# Side-chain replacements in a minibinder against a bacterial BON domain-containing protein

Target, a bacterial BON domain-containing protein: MKTDSQLQTDVLDQLQWRPDVNAAHIGVAANSSTVTLTGQVAHYVEKAAAESAAKGVYGVKAVANDITVEIPGTSTRTDQDIAQAAVNALKWDFEIPKDAIKVVVKNGWVTLEGMVDWQYQKDAAKRCVQYLMGVSAVNNAIVVKPKVNTTDVKSRIEESFRRNADVDARRISVSASGGTVTLSGNVSSWSERSEAVTAAWAAPGVSSVNDQLAVMF

Starting minibinder: RKFFKNLELFYFFQNLWERKRGVDYDEDNMDELYDDYDDFVDELDDKDVDLDEAYGLARDFILSI

Predicted complex (target, then binder):
């Protein structure tokens, strides 16, 4: 059985080892196999990472996570600094077309604007900026531009449903107008609904999905 | 290690790493991510680069593995 001092040291060593936690800002106390984490971090993901690190140490039975997350608007990082960091991160992302995305920052709220071909590029852009220091919210206003005509979009989605064992294509109606796809009909579970919506978003040229599916248990 | 604890660089690296490998980060692949990041940062230690250059090198490192 580890002493409180050994537990504290082992947790501190784990925090130092991880790239996703800055141990210099985190206090560690151990008492009877319970570890208490204190300090202030800039983002909730660092708080979660510190907790995960402590839980992974042999002999830790419980973690009390008293780490506080810096409140938005109290950061030393200006909106200009946040915008520059966002532009820099987006510049180097290999899936985002160069110069496709504009960044606007106001009071730590990042708005992404622009046009991309695929939903995964829109999602990647949000992930690229959401954990930057000083960012309190991300408004993802990127538009997914349709690349194929409406007839091709409907057909591709219907074929996708036929290939998916988790989706009963016979019960789902697909209509497409421009880049907007409407799904209607019945599904037997929330999981089937999610699969159908995901498949619709995956089709080339889809810019929005209007989910009118009814879940009929 | 100048960049090892740079959280923004790490999350940028993780974001690209996950997309290159086609998996989301979780506890099962955490060691692979950390090993790759450790290798990447060690390459940076041999160079006198700023953060913008580090982002570019991270992209290149991810594409090479």

The structures and binding effects described here, however plausible, were computed and not measured.

## Helices 1 and 3

Given R59→K, the binder was predicted to bind worse than its parent, the starting design. Both side chains, in helix 3, lay against target W92 and F94, so the contacts did not explain the loss. Arginine's flat guanidinium group may suit these rings better.

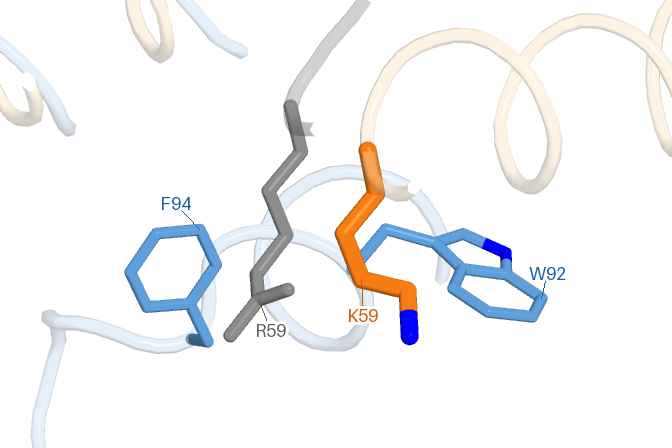
R59→K beside target W92 and F94, with the old side chain gray, the new one orange and target residues blue. Here and below, any dashes link polar atoms that lie close in one sampled model; the text follows the consensus of the predictions, so the two can differ.

With L7→I, binding was expected to stay about level, and the parent was retained. In helix 1, isoleucine kept leucine's contacts with target D20 and E46 and also reached V21. The site apparently accepted either branching pattern.

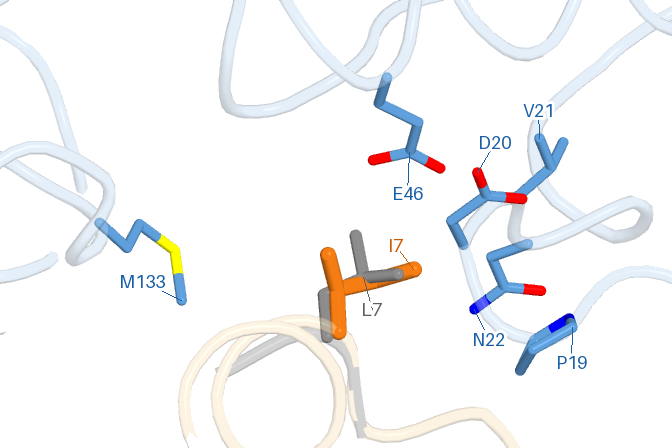
L7→I among target D20, V21 and E46.

The mutant bearing F12→L/L63→Y underperformed the parent in the prediction and was dropped. Binder F12 had rested on target A89, W92 and C128, whereas leucine met Y131 in a shifted pose. In helix 3, tyrosine lost leucine's contact with target F94. Either replacement could have loosened this hydrophobic packing.

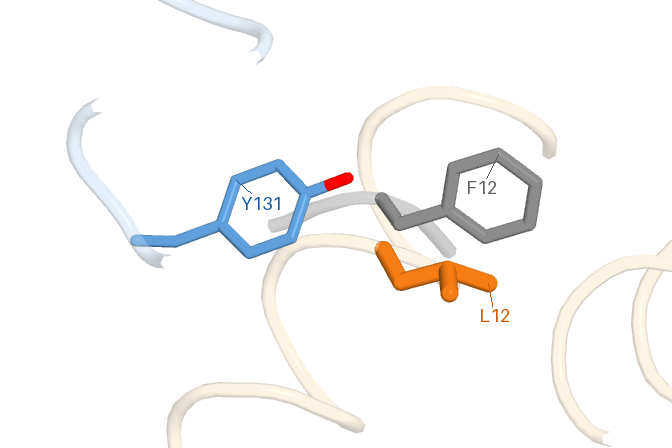
F12→L near target Y131, with the old binder laid onto the new pose.

## Helices 1 and 2

All told, L16→F/Y34→F was predicted to bind far more weakly and was discarded. Binder L16 had touched target D93 and F94, while Y34, in helix 2, had covered W17, R18 and P19 and hydrogen-bonded to R18 and D20. The mutant could not be placed reliably, so extra bulk at 16 and the missing hydroxyl at 34 both remained suspects.

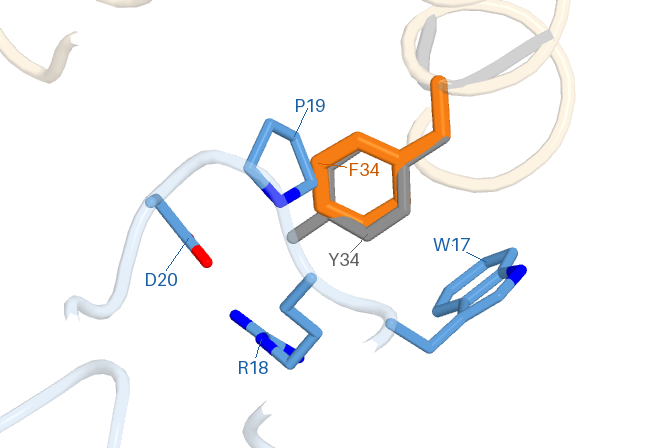
Y34→F near target W17, R18, P19 and D20, with the mutant laid onto the parent's pose.

## The surface around target F94

Given R19→E/Y55→M, the binder was predicted to bind better, and this mutant became the parent. In helix 1, R19 had formed salt bridges with target D93 and E95. Glutamate sat close to those like charges, but paired with target R127 and hydrogen-bonded to the F94 backbone. In helix 3, methionine kept tyrosine's packing on target A89 and W92. Binder N15 and I62 also gained contacts, so this comparison could credit neither replacement alone.

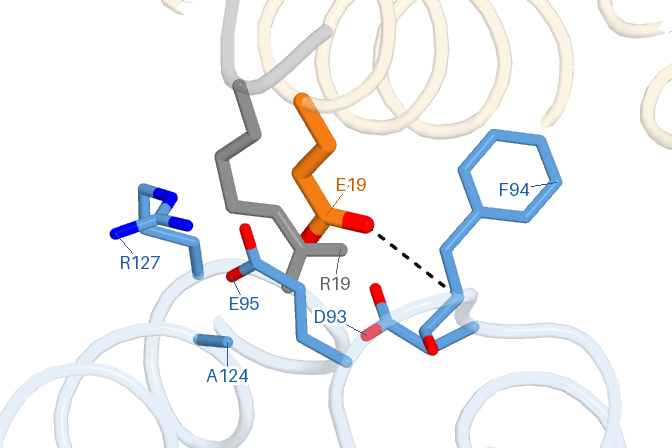
R19→E among target D93, F94, E95 and R127.

With E19→K/K20→F, binding was expected to fall sharply, and the parent stood. No dependable pose emerged. Lysine removed the negative charge that had paired with target R127, while phenylalanine added bulk where binder K20 had only grazed F94. Their effects could not be separated.

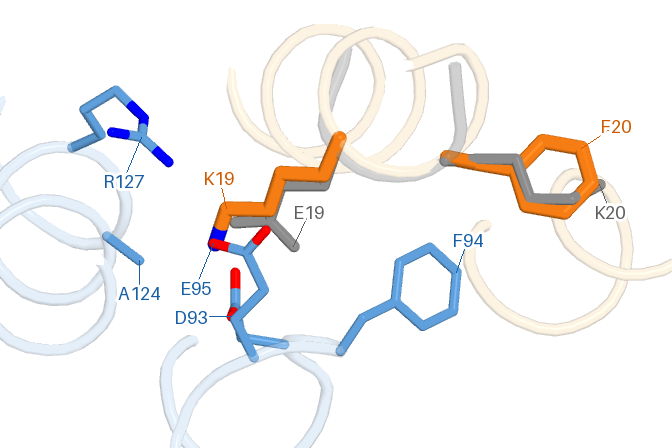
E19→K/K20→F near target D93, F94, E95 and R127, with the mutant laid onto the parent's pose.

## The N-terminal loop and helix 3

The mutant bearing K5→V/D52→E fell short of the parent in the prediction and was set aside. Loop residue K5 had hydrogen-bonded to the backbone of target L15, Q16, R18 and V21, which valine's side chain cannot do. In helix 3, the longer glutamate kept the salt bridge to target K91 but lost aspartate's hydrogen bonds to W92. Binder M55 also came away from target A89 and W92.

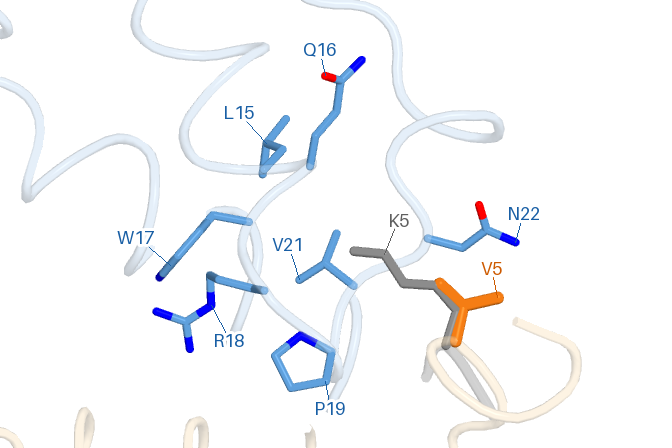
K5→V beside target L15, Q16, R18 and V21.

Overall, L57→K was predicted to bind more strongly and was carried into the new parent. Neither side chain at this helix 3 position touched the target consistently, so any benefit was presumably indirect. The binder's N-terminal loop rearranged: R1 reached target P19 and F3 reached D20 and V21, while F4 left W17 and R18.

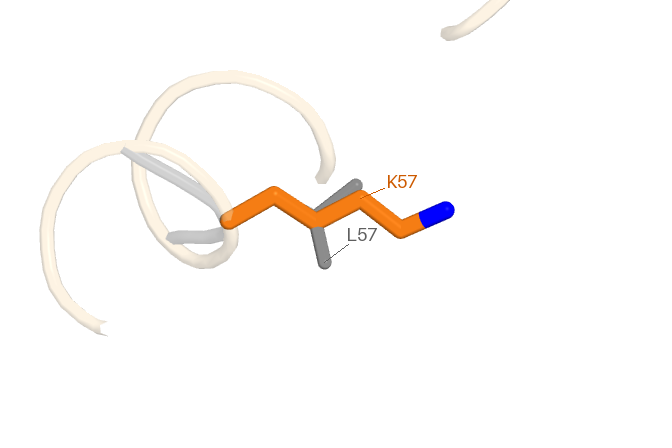
L57→K with the old binder laid onto the new pose and no target residue close enough to draw.

## The central helical contacts

Given F12→I, the binder was predicted to bind worse, so phenylalanine stayed. Its ring had lain against target A89 and W92, whereas isoleucine merely brushed L132. Leucine had lost the same partners earlier, suggesting that this site needed aromatic reach as well as hydrophobicity.

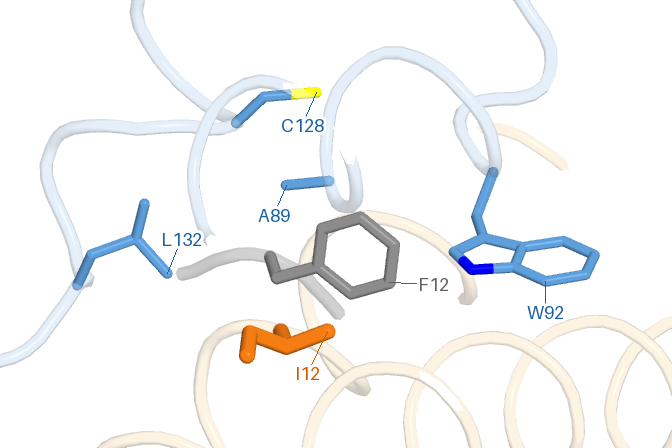
F12→I near target A89, W92, C128 and L132.

With E19→M, binding was expected to drop steeply, and the mutant, which had no credible pose, was rejected. Methionine removed any repulsion from target D93 and E95, but could offer neither the salt bridge to R127 nor glutamate's hydrogen bond to the F94 backbone. This charged patch seemed to need a polar partner.

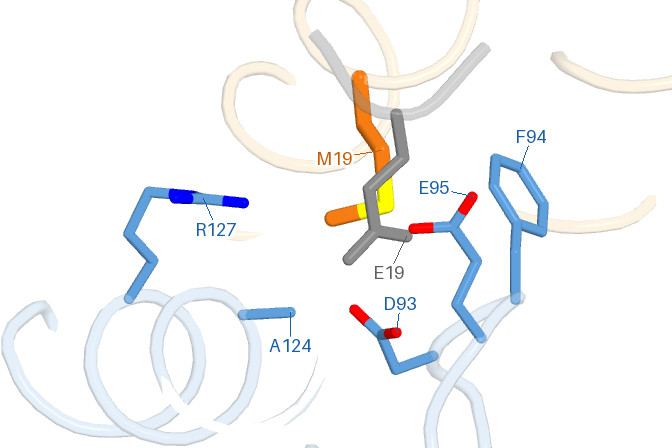
E19→M near target D93, F94, E95 and R127, with the mutant laid onto the parent's pose.

The mutant bearing R59→E trailed the parent badly in the prediction and was not kept. In this parent, arginine covered target W92 and F94 and hydrogen-bonded to the W92 backbone. Glutamate scarcely reached W92, and the pose moved. A short acid was probably a poor substitute for a long cation beside aromatic rings.

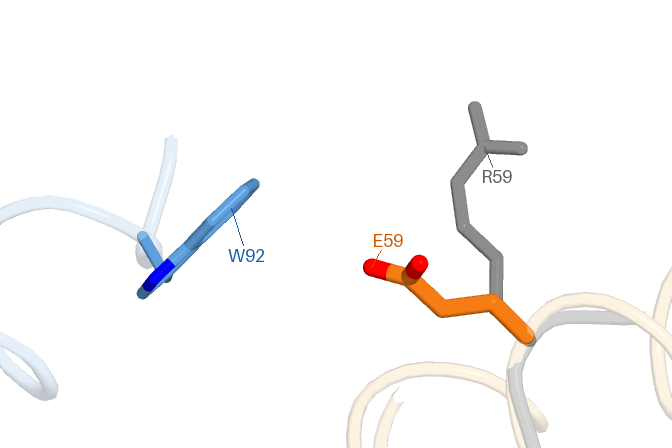
R59→E beside target W92, with the old binder laid onto the new pose.

## Helix 1 and its partners

On balance, F4→P/E8→Q was predicted to bind far more weakly and was abandoned. Loop residue F4 had touched target P19 and shared a backbone hydrogen bond with it. Proline, which lacks a backbone NH, made no lasting contact. Glutamine kept E8's hydrogen bond to the target M133 backbone, but reduced its salt bridge with R77 to a neutral hydrogen bond. Either loss could have mattered.

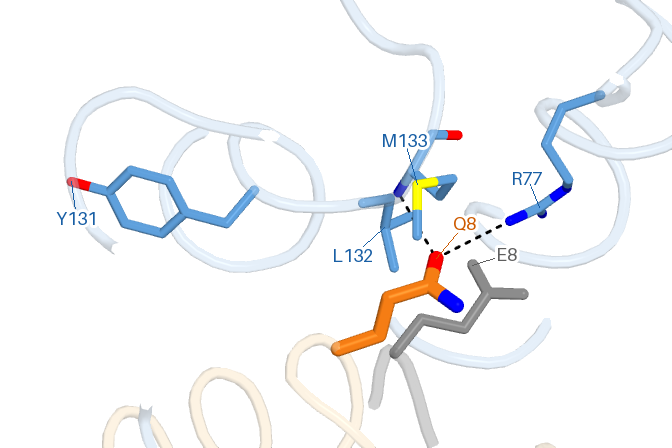
E8→Q among target R77, L132 and M133.

Given N15→D/I62→V, the binder was predicted to bind much worse, and the parent remained. Asparagine had hydrogen-bonded to both target D93 and R127. Aspartate gained a salt bridge to R127 but faced D93 with a like charge, possibly too much acid alongside binder E19. In helix 3, valine still touched target F94, though its smaller size may also have contributed.

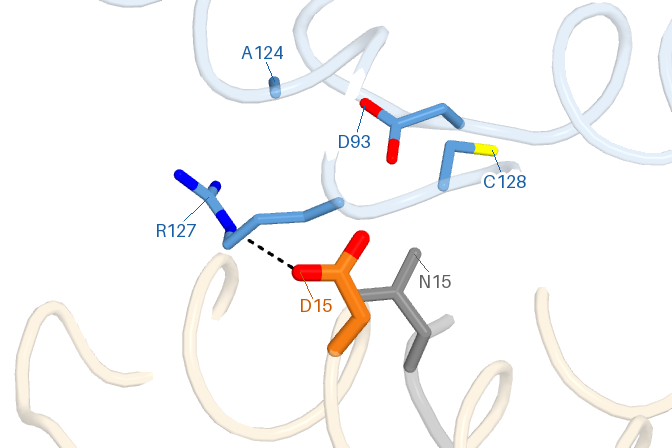
N15→D near target D93 and R127.

With the reversion E19→R, binding was expected to decrease, so glutamate was retained. Arginine restored the salt bridges to target D93 and E95, but lay near the like-charged R127 and lost the hydrogen bond to the F94 backbone. Binder N15 also lost its bond to target D93. This single replacement indicated that glutamate suited the site better, despite its acidic neighbours.

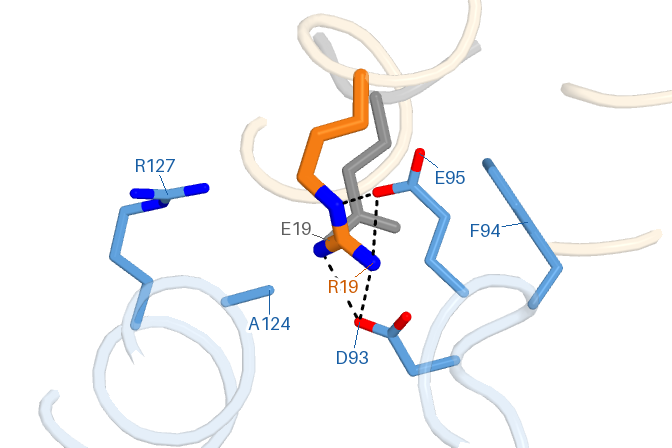
E19→R among target D93, F94, E95 and R127.

The mutant bearing E8→R did far worse than the parent in the prediction and was discarded. It could not be positioned with confidence. Glutamate had paired with target R77 and hydrogen-bonded to the M133 backbone. Reversing the charge probably turned attraction to R77 into repulsion.

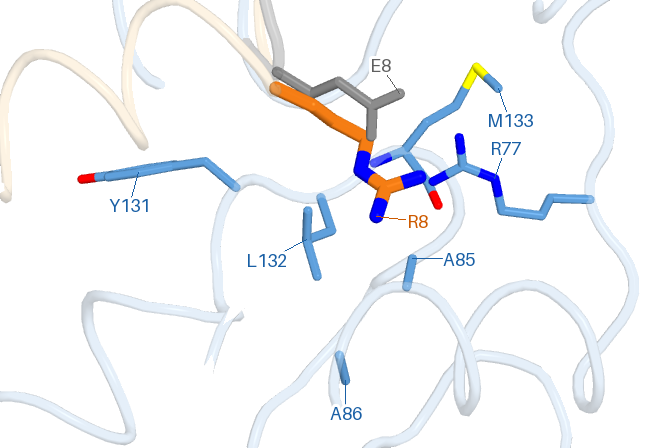
E8→R near target R77, L132 and M133, with the mutant laid onto the parent's pose.

## The surface around target W92

Taken together, Y11→L/D52→Q was predicted to bind far more weakly and was dropped. In helix 1, leucine kept tyrosine's packing on target V45 and Y131 but lost its contact and hydrogen bond with D20. At 52, glutamine stayed against target N88, gaining a hydrogen bond to it through the binder's backbone, but gave up the K91 salt bridge and the bonds to W92. Both sites thus lost polar anchors.

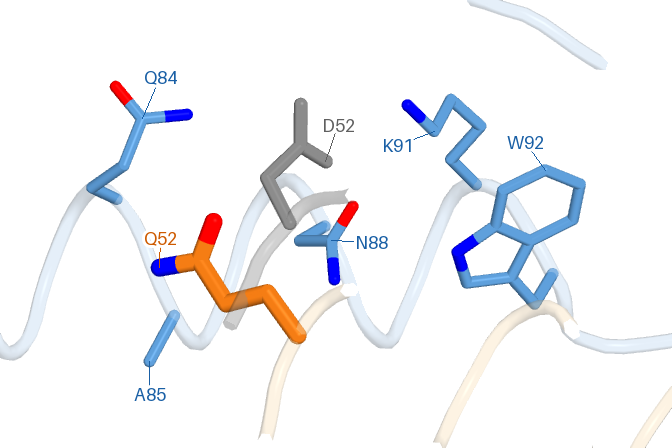
D52→Q near target N88, K91 and W92.

Given M55→I/R59→M, the binder was predicted to bind much worse, and the parent was kept. No trustworthy pose was found. Binder M55 had spread over target N88, A89 and W92, which the shorter, β-branched isoleucine might not manage. Methionine at 59 lacked arginine's charge and its means of bonding to the target W92 backbone. Blame could not be assigned to either alone.

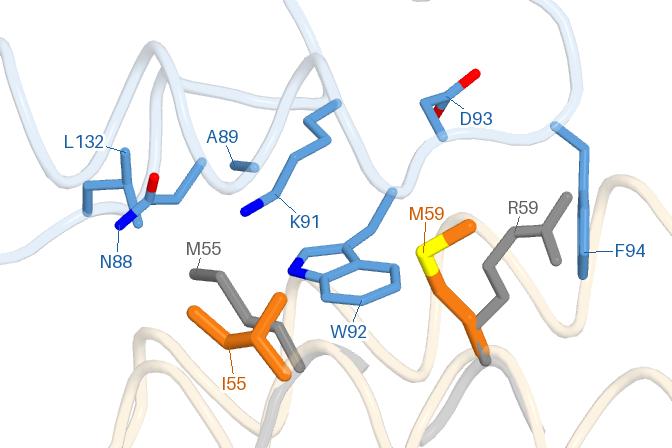
M55→I/R59→M near target N88, A89, W92 and F94, with the mutant laid onto the parent's pose.

With D52→W/R59→Y, binding was expected to fall far below the parent's, and the mutant was rejected. Tryptophan lay on target N88, with a hydrogen bond from its backbone, but lost aspartate's links to K91 and W92. Tyrosine still covered target W92 and F94, without arginine's hydrogen bond. The added rings apparently could not make up for the lost polar interactions.

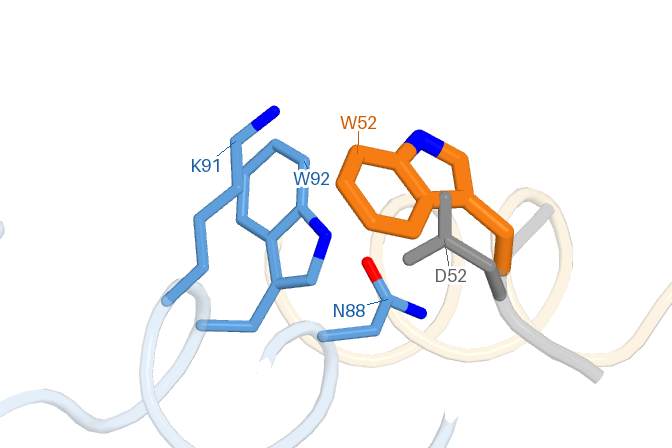
D52→W near target N88, K91 and W92.

## The final complex

The best design carried R19→E/Y55→M/L57→K. It had a confidently modelled interface and was predicted to bind far better than the start.

Final minibinder: RKFFKNLELFYFFQNLWEEKRGVDYDEDNMDELYDDYDDFVDELDDKDVDLDEAMGKARDFILSI

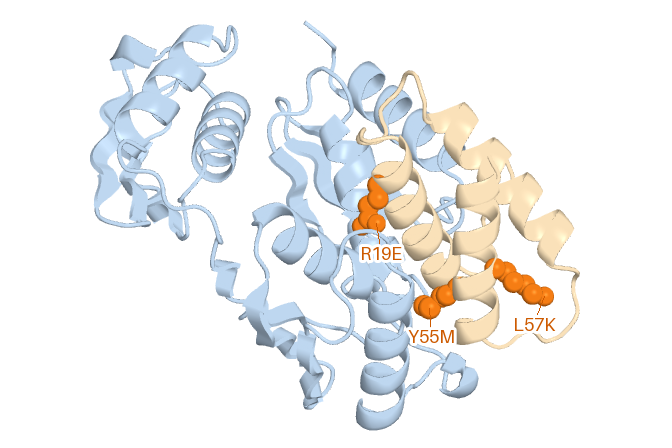
The whole final complex, with the target pale blue, the binder pale orange and side chains that differ from the start as orange spheres.

## What this target wants

The predictions favored a binder that surrounded target W92 and F94 with both packing and polar anchors. Binder F12 supplied an aromatic ring, and R59 a long cation that also bonded to the target backbone. Single replacements supported both choices. Binder L16, M55, I62 and L63 added hydrophobic contact, and the short acid D52 linked target K91 and W92, although these were changed only in pairs.

Along helix 1, the predictions favored glutamate at 8 for target R77 and at 19 for R127 and the F94 backbone. Less directly, they supported a neutral amide at 15, between target D93 and R127, and tyrosine at 11 for D20. Position 7 accepted leucine or isoleucine, while the binder's F3, F4 and Y34 covered the target's W17–N22 stretch. Away from the contact surface, lysine was preferred to leucine at 57.

The replacements to avoid, by these predictions, were branched aliphatic residues at 12, arginine at 8, methionine or a positive charge at 19, and an acid or even lysine at 59.